The target was a nucleotidyltransferase family protein from Prevotellaceae.

Target sequence: MKTQTIKDLFNLLKTALWQDKQYVKNIADVDWNCLYDLAKEQCVVALIADSFIFLTPKQYDSKGSMKWACYVIKQERENRIMNVSVGKVFGLLKEMGLSPILMKGQAFAANYPFPLHRQCGDIDVYFKNHNDCYKAVAWAKKKDKTAAISDDNKRDNQHFCFTLNRNIIELHYHLCLFENRTLQKRLQRIIDEEFDNNEPCFVDIEGEQTETVPPTLSVLHQIIHISKHLLAAGIGLRQLCDLALYLDKYHSVIDKEKLNTYLNELQLVNVTESIGYILVNKLGLKADLLPFKMNKQYADFLLNEVFKGGNFGRKNVTYREGKNRLQRKILSVFYFYKRCRKYKHLMPMEAKSFFLNKISLNIKLITKHHY

Starting minibinder: MEEKAEKLAEEIVKNSKNLQEAQYKLREKYNKELKKRNDSKSKKLEFIYFYFLALLRIRKKYFEKKEK

Predicted structure:
């Protein structure tokens, strides 16, 4: 990975996020092929292309511009299809008397200068009421018979995954889950409190008001999402960009005192302060808009994990390369042990519980085979 | 190609209320032209690139209006 290409990526990201030409005034001799490959790994190609209005044709690679153009046009079309699916799903669920909440990707895309250029994957829907989620799952099983019999869906305790209008939709039983039971109890109290004490929050998706997570809880949830994915395998730049733009837009309605209390209760202060450093010093968020302290101590480690792992850590999950079931299990134990050690000071209780729960699951699967 | 993209962008911006409408008009023109064409792969890529250039020019014009 070229150090200069990473610098150029951040300068172009800041230009795109803030629509501010000052970040590219000194840009020269960009290796556009390396940059494209890095942006593709990080799922930020269309976002980076939003910086191109501030460049002359001589500054960007005119011969290579076709692949950027193709990617942008395809991404816009895919996101328009996803937005239609959001409207359809929410409309149907509301007709059933349910109260769906949009979370993650599409909810954050609304904060981007060009929402269709935030690369989105699944449509994530949360239900505060577990019974409502079960009703939604019953409906989804009628829409997608393959999902209804899926073993992955039967084993997953967080969500039910199905396909509608060629988009993958996740119906979440839980906003998120910690492996550590004490932290999970604290988190559930916080989730209940934030929904009980705040009015419904909405984002505009193609002219339709769509309910989403209230701001203080949304920031906490984004930090948890980033941190848990880093612990497990890795996460890409999109989630960091989402948080930077979210804080810029919602800074005045975030309860800083409550948020910092929650971060301390969940043992997320160290990872959060390192994320804060990255948001300000790499992504260009104004420091006075940050609702928590920043600290450089682990920031370079987290950034290396982001680039080393690629999108959602695909490059780090090497234990699946084992030749047989036993070898894959042994490699996974070493993998999770290494992850636990790396994250000990960032998420003490959760890192330990994550490793121990992976070991416990392997033992349960072995004892089941004696049935 | 650049000159044609600039002319298309100027025409669309002149006839549009805001950036959202301008982008919609460009997309509709792109889709209509795409349906008419039976292009080789390379000509299709050039067509896509032309509309991407027009899109960039539209966005630049609205950014310049916002700064003034």
């Amino acid at each position: 990975m070229k150090t200069q290409t990473i610098k150029d990526l951040f300068n172009l990201l800041k230009t795109a996020l803030w629509q501010d030409k000052q970040y590219v005034k000194n840009i020269a001799d960009v290796d556009w092929n390396c940059l494209y490959d890095l942006a593709k790994e990080q799922c930020v190609v269309a976002l980076i292309a939003d910086s191109f209005i501030f460049l002359t044709p001589k500054q960007y690679d005119s011969k290579g511009s076709m692949k950027w153009a193709c990617y942008v046009i395809k991404q816009e079309r895919e996101n328009r299809i996803m937005n239609v699916s959001v409207g359809k799903v929410f409309g149907l669920l509301k007709e059933m008397g349910l109260s769906p909440i949009l979370m993650k990707g599409q909810a954050f895309a609304a904060n981007y200068p060009f929402p269709l250029h935030r690369q989105c994957g699944d449509i994530d829907v949360y239900f505060k009421n577990h019974n409502d989620c079960y009703k939604a799952v019953a409906w989804a099983k009628k829409k997608d018979k393959t999902a209804a019999i899926s073993d992955d869906n039967k084993r997953d305790n967080q969500h039910f995954c199905f396909t509608l209008n060629r988009n993958i939709i996740e119906l979440h039983y839980h906003l998120c889950l910690f492996e550590n039971r004490t932290l999970q109890k604290r988190l559930q109290r916080i989730i209940d409190e934030e929904f009980d004490n705040n009015e419904p929050c909405f984002v505009d998706i193609e002219g339709e008001q769509t309910e989403t997570v209230p701001p203080t809880l949304s920031v906490l949830h984004q930090i948890i999402h980033i941190s848990k994915h880093l612990l497990a395998a890795g996460i890409g730049l999109r989630q960091l960009c989402d948080l930077a733009l979210y804080l810029d837009k919602y800074h005045s309605v975030i309860d800083k005192e409550k948020l910092n209390t929650y971060l301390n209760e969940l043992q997320l202060v160290n990872v959060t302060e390192s994320i804060g450093y990255i948001l300000v010093n790499k992504l260009g968020l104004k420091a006075d808009l940050l609702p928590f302290k920043m600290n450089k101590q682990y920031a370079d480690f987290l950034l290396n994990e982001v680039f080393k792992g690629g999108n959602f850590g695909r490059k780090n999950v090497t234990y699946r390369e084992g030749k047989n079931r036993l070898q894959r299990k042994i490699l996974s134990v070493f993998y999770f042990y290494k992850r636990c050690r790396k994250y000990k000071h960032l998420m003490p209780m959760e890192a330990k519980s994550f490793f121990l729960n992976k070991i416990s699951l392997n033992i349960k699967l072995i004892t089941k085979h004696h049935y | 190609m650049e000159e044609k993209a600039e002319k298309l962008a100027e025409e669309i911006v002149k006839n549009s209320k805001n950036l959202q409408e301008a982008q919609y008009k460009l997309r509709e023109k792109y889709n209509k032209e795409l349906k008419k064409r039976n292009d080789s792969k390379s000509k299709k890529l050039e067509f896509i690139y032309f509309y991407f250039l027009a899109l960039l020019r539209i966005r630049k014009k609205y950014f310049e209006k916002k700064e003034k």

Every structure and binding effect described here was predicted by computer, not measured.

Let's talk about L55M+F63M. Binder L55 grazed target E76, and F63 rested on target I53 and F54. The pair was predicted to hurt binding, so the starting design remained the parent sequence. M55 found no steady partner, M63 traded I53 for target Q19, and binder R59 lost its salt bridge to target D50. Either swap could have been responsible.

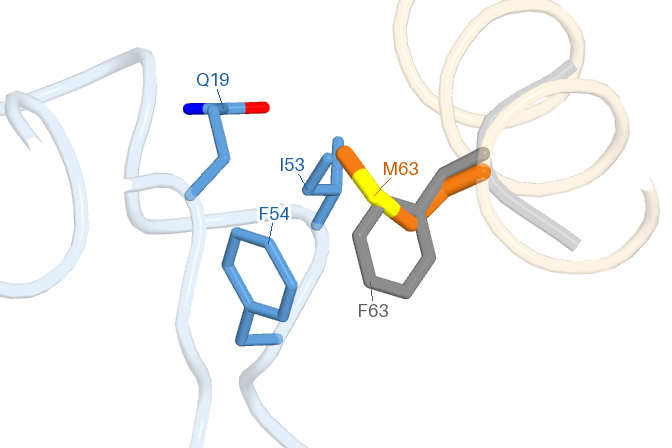
F63M near target Q19, I53 and F54, with the old side chain gray, the new one orange and target residues blue. Each close-up shows one of several predicted models, with close polar atoms joined by dashes; a bond that most other predictions lack is treated as absent in the text.

Y30R+F52M+L56Q changed binder residues that lay against target I73 (Y30), target F52, A69 and V72 (the binder's own F52), and target F52 and I53 (L56). In silico, affinity fell far below that of the parent sequence. No reliable bound structure emerged. Putting polar groups on a greasy surface while removing aromatic rings was probably too costly.

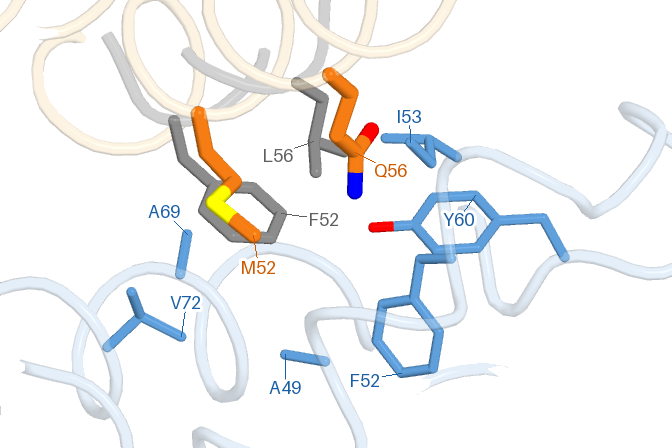
F52M and L56Q among target F52, I53, A69 and V72.

In L19N+L45F+I48V, the original L19 brushed target F114, L45 brushed target M66 and C70, and I48 sat on target C70 and I73. Modelled binding got much worse, and the binder could not be placed with confidence. Valine may have left a gap, or phenylalanine may have crowded its neighbors.

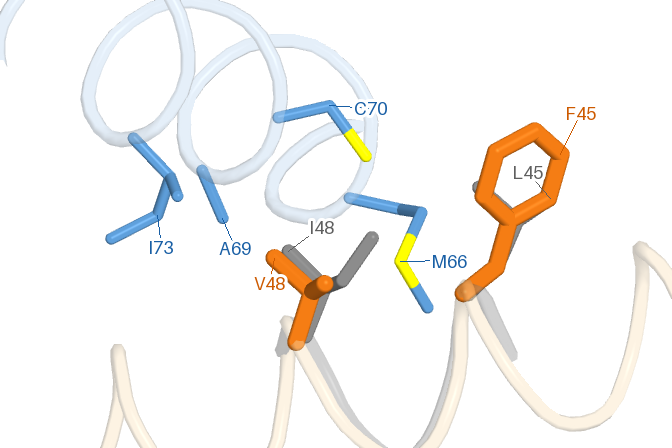
I48V and L45F beside target M66, A69, C70 and I73.

R27N replaced an arginine that leaned on target R80, positive charge beside positive charge. Bearing this swap, the binder was predicted to bind about as strongly as before, and the parent sequence stayed. N27 kept the contact and hydrogen-bonded to R80, so relieving the apparent repulsion was not enough by itself.

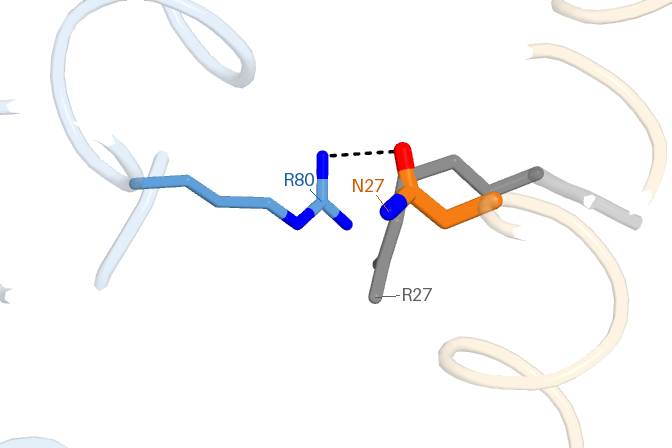
R27N next to target R80.

Next came R59Q+F63Y. Binder R59 formed salt bridges with target D50 and E76 and touched target F114, while F63 covered target I53 and F54. Predicted binding was essentially unchanged, and neither swap was kept. Q59 hydrogen-bonded to D50 and stayed on F114, while Y63 added target Q19 to the old contacts. The salt bridges looked replaceable, at least in this pairing.

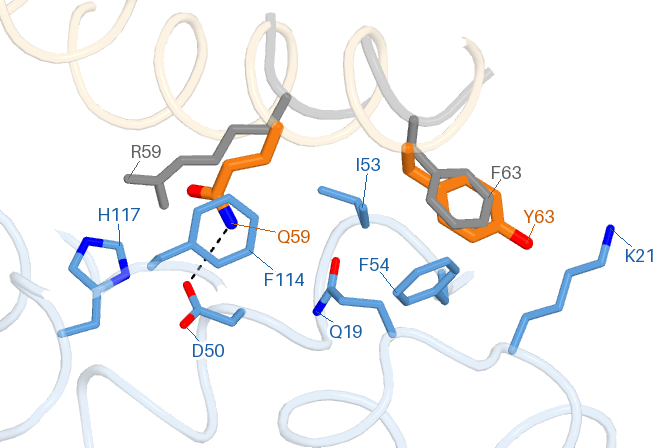
R59Q and F63Y with target Q19, D50, I53, F54 and F114.

Consider N31D, at a binder position with no steady target contact. It made no real difference to computed binding and was set aside. D31 found no partner either, although binder Y49 gained a hydrogen bond to target S65.

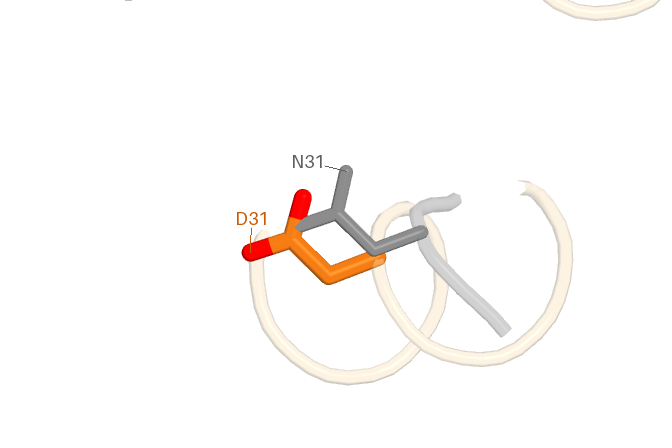
N31D, with no target residue close enough to draw.

R59S shortened the arginine that reached target D50, E76 and F114. The variant's modelled affinity declined sharply, with no trustworthy complex. Since glutamine had been tolerated, serine's likely problem was reach: it was probably too short to bond with D50 while covering F114.

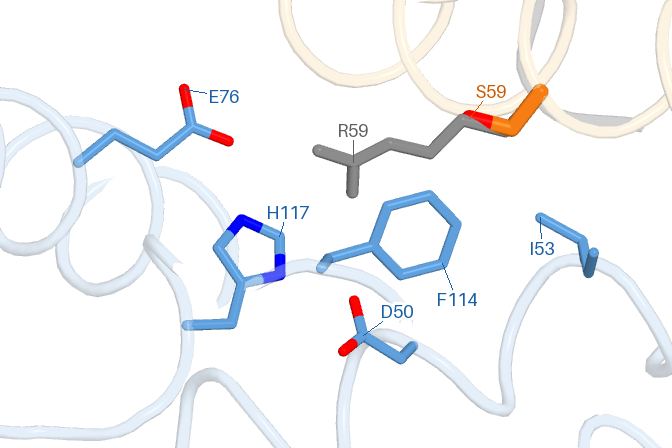
R59S laid onto the earlier design's pose, near target D50, E76 and F114.

Now, when it came to L55I+L56E, the old leucines skimmed target E76 and nestled against target F52 and I53, respectively. Predicted binding got far worse. I55 had no steady contact, E56 held only I53, and binder R59's salt bridge to target D50 disappeared. A carboxylate is costly to bury against hydrocarbon, which made L56E the likelier culprit.

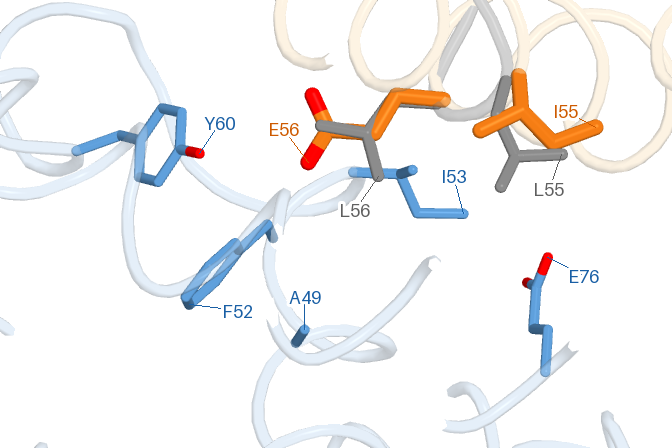
L56E and L55I near target F52, I53 and E76.

R27G+R59Q removed both the arginine beside target R80 and the one bridging target D50 and E76. With these swaps, the binder was predicted to bind more strongly, and it became the parent sequence. G27 hardly touched R80, while Q59 hydrogen-bonded to target D50 and lay on F114. Binder L19 settled onto target F114, L55 onto target E76, and Y49 bonded to target S65. Losing the bulk at 27 may have let the helices seat better, though neither swap was tried alone.

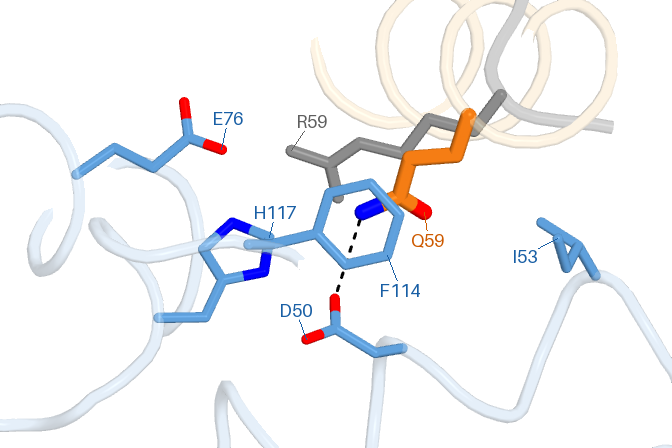
R59Q among target D50, I53, E76 and F114.

Y49L+F52V targeted two rings on the binder's third helix. Y49 bonded to target S65 and lay across M66 and A69, while F52 met target F52, A69 and V72. Binding was predicted to be greatly reduced, and no dependable placement was found. The smaller side chains presumably left this hydrophobic patch underfilled, and leucine could not supply the hydrogen bond.

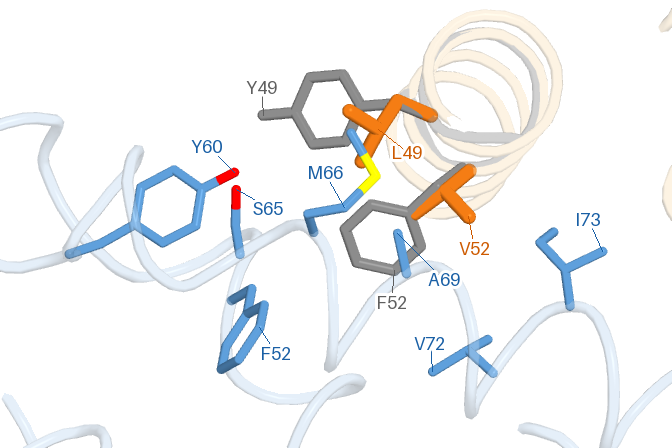
F52V and Y49L laid onto the earlier design's pose, facing target F52, S65, M66, A69 and V72.

Then there was L34R, where the binder's leucine only just reached target R77. It helped predicted binding and joined the parent sequence. R34 lay against R77 despite their matching charges. Arginines can stack, and an exposed site may suit arginine better than leucine, but the contacts did not clearly explain the gain.

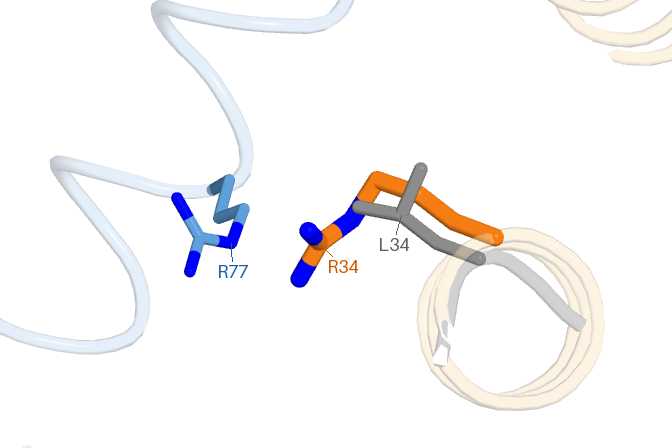
L34R beside target R77.

E28Q+Q59Y altered binder E28, salt-bridged to target R80, and Q59, which bonded to target D50 and touched I53 and F114. In silico, affinity dropped steeply, leaving no convincing bound arrangement. Losing the charge pair could have mattered, as could forcing a rigid ring into glutamine's space.

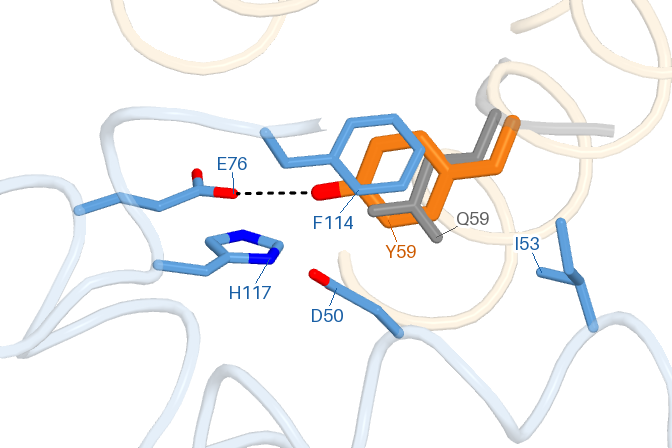
Q59Y near target D50, I53, E76 and F114.

As for L55R, the leucine made glancing contact with target V72, E76 and H117. Computed binding got worse, even though R55 formed a salt bridge with E76 and a hydrogen bond with H117. Meanwhile, binder Q23 lost its own bond to E76, and both Q23 and Y24 left target L116. The new bonds apparently did not repay the disturbance.

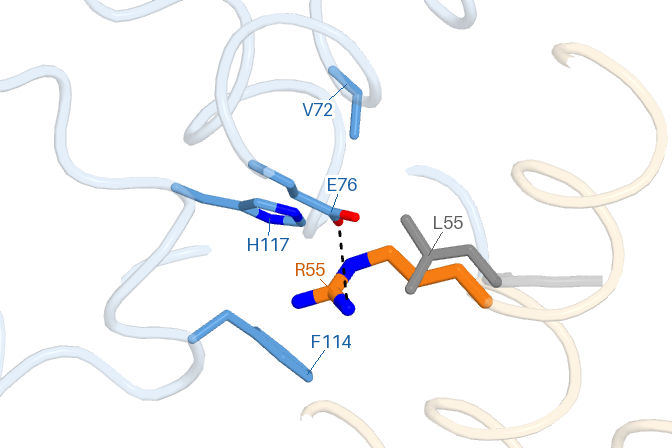
L55R among target V72, E76, F114 and H117.

Q23L+N31D+K35A changed the binder's second helix. Q23 bonded to target E76 and touched L116, N31 now grazed target R77 and R80, and K35 had no steady partner. Bearing all three, the binder was expected to bind more strongly, and this became the parent sequence. D31 formed salt bridges with both target arginines, L23 brushed target F114, and A35 stayed free. Binder F52 gained target I73 and L55 closed on target H117, while Y24 lost contacts. The salt bridges were a plausible source of the gain, but N31D alone had done nothing earlier, so its value may have depended on the surrounding swaps.

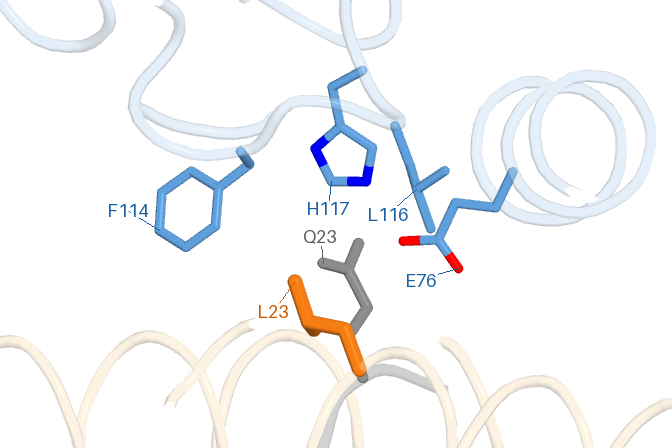
Q23L near target E76, F114, L116 and H117.

In Y30D+L55E, acids replaced the tyrosine on target I73 and the leucine on target E76 and H117. Predicted binding was reduced. D30 scarcely reached I73, and E55 bonded to H117 but sat beside the like-charged E76. Binder Y49 and F52 also lost some packing. Both poorer hydrophobic cover and repulsion probably contributed.

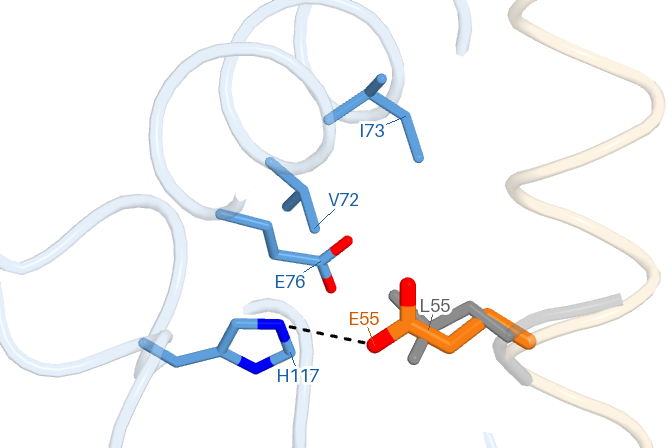
L55E next to target V72, I73, E76 and H117.

Take D31A+R34K+Q59Y. Binder D31 paired with target R77 and R80, R34 sat near R77, and Q59 engaged target D50, I53 and F114. The combination badly hurt predicted binding and gave no credible complex. Alanine could not keep the salt bridges, and Y59 had now appeared in two collapses, though never alone.

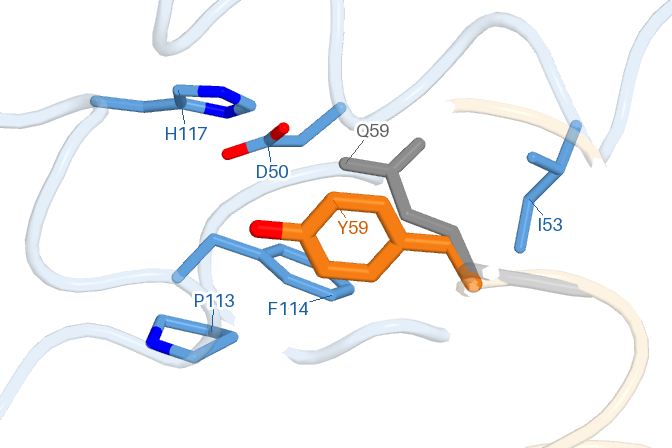
Q59Y laid onto the earlier design's pose, near target D50, I53 and F114.

Q20N+Y30W+D31P changed binder Q20, which brushed target D204, Y30 on target I73, and D31 with its bridges to target R77 and R80. Modelled affinity fell far below that of the parent sequence. W30 touched both I73 and R77, but N20 and P31 had no steady contacts. Proline removed the salt bridges and probably distorted the helix too.

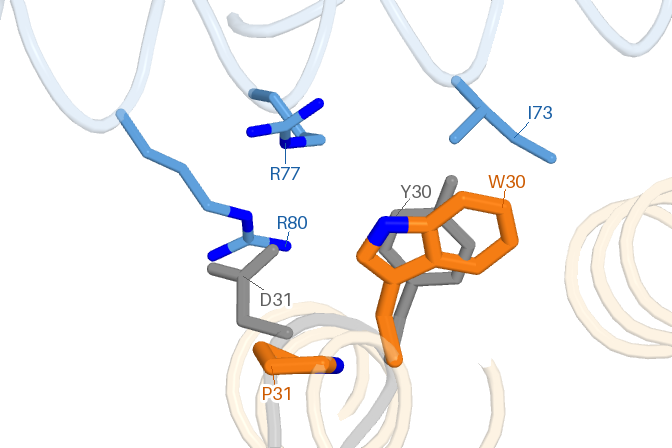
Y30W and D31P beside target I73, R77 and R80.

The best design carried Q23L+R27G+N31D+L34R+K35A+R59Q. It was predicted to bind far better than the start, with a confidently modelled interface.

Final sequence: MEEKAEKLAEEIVKNSKNLQEALYKLGEKYDKERAKRNDSKSKKLEFIYFYFLALLRIQKKYFEKKEK

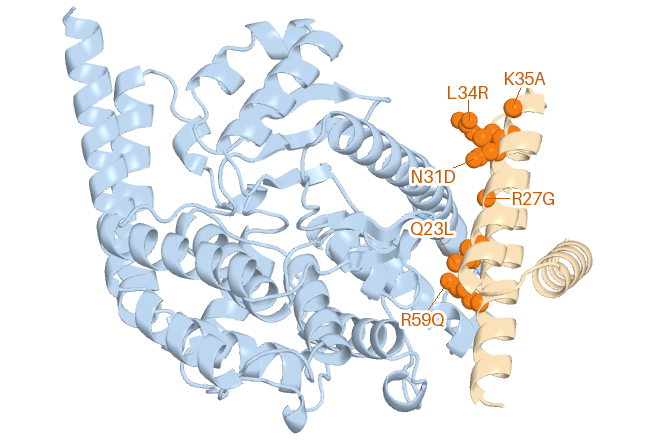
The final complex, with the target pale blue, the binder pale orange and the changed side chains as orange spheres.

The predictions favored a hydrophobic core on the binder's third helix: I48, Y49, F52 and L56 covering target F52, I53, M66, A69, C70, V72 and I73, with Y49 also bonding to target S65. Binder Y30 on target I73 and F63 on target F54 flanked that core. Variants that shrank core residues or made them polar fared poorly, although those swaps always came in groups.

At the edges, the predictions favored glutamine at binder 59, long enough to reach target D50 and F114, and aspartate at 31 facing target R77 and R80. Arginine suited 34, glycine at 27 did well alongside Q59, and leucine remained the best choice at 55. They argued against serine at 59 and arginine at 55 and, less directly, against tyrosine at 59, acids at 30, 55 or 56, and proline at 31.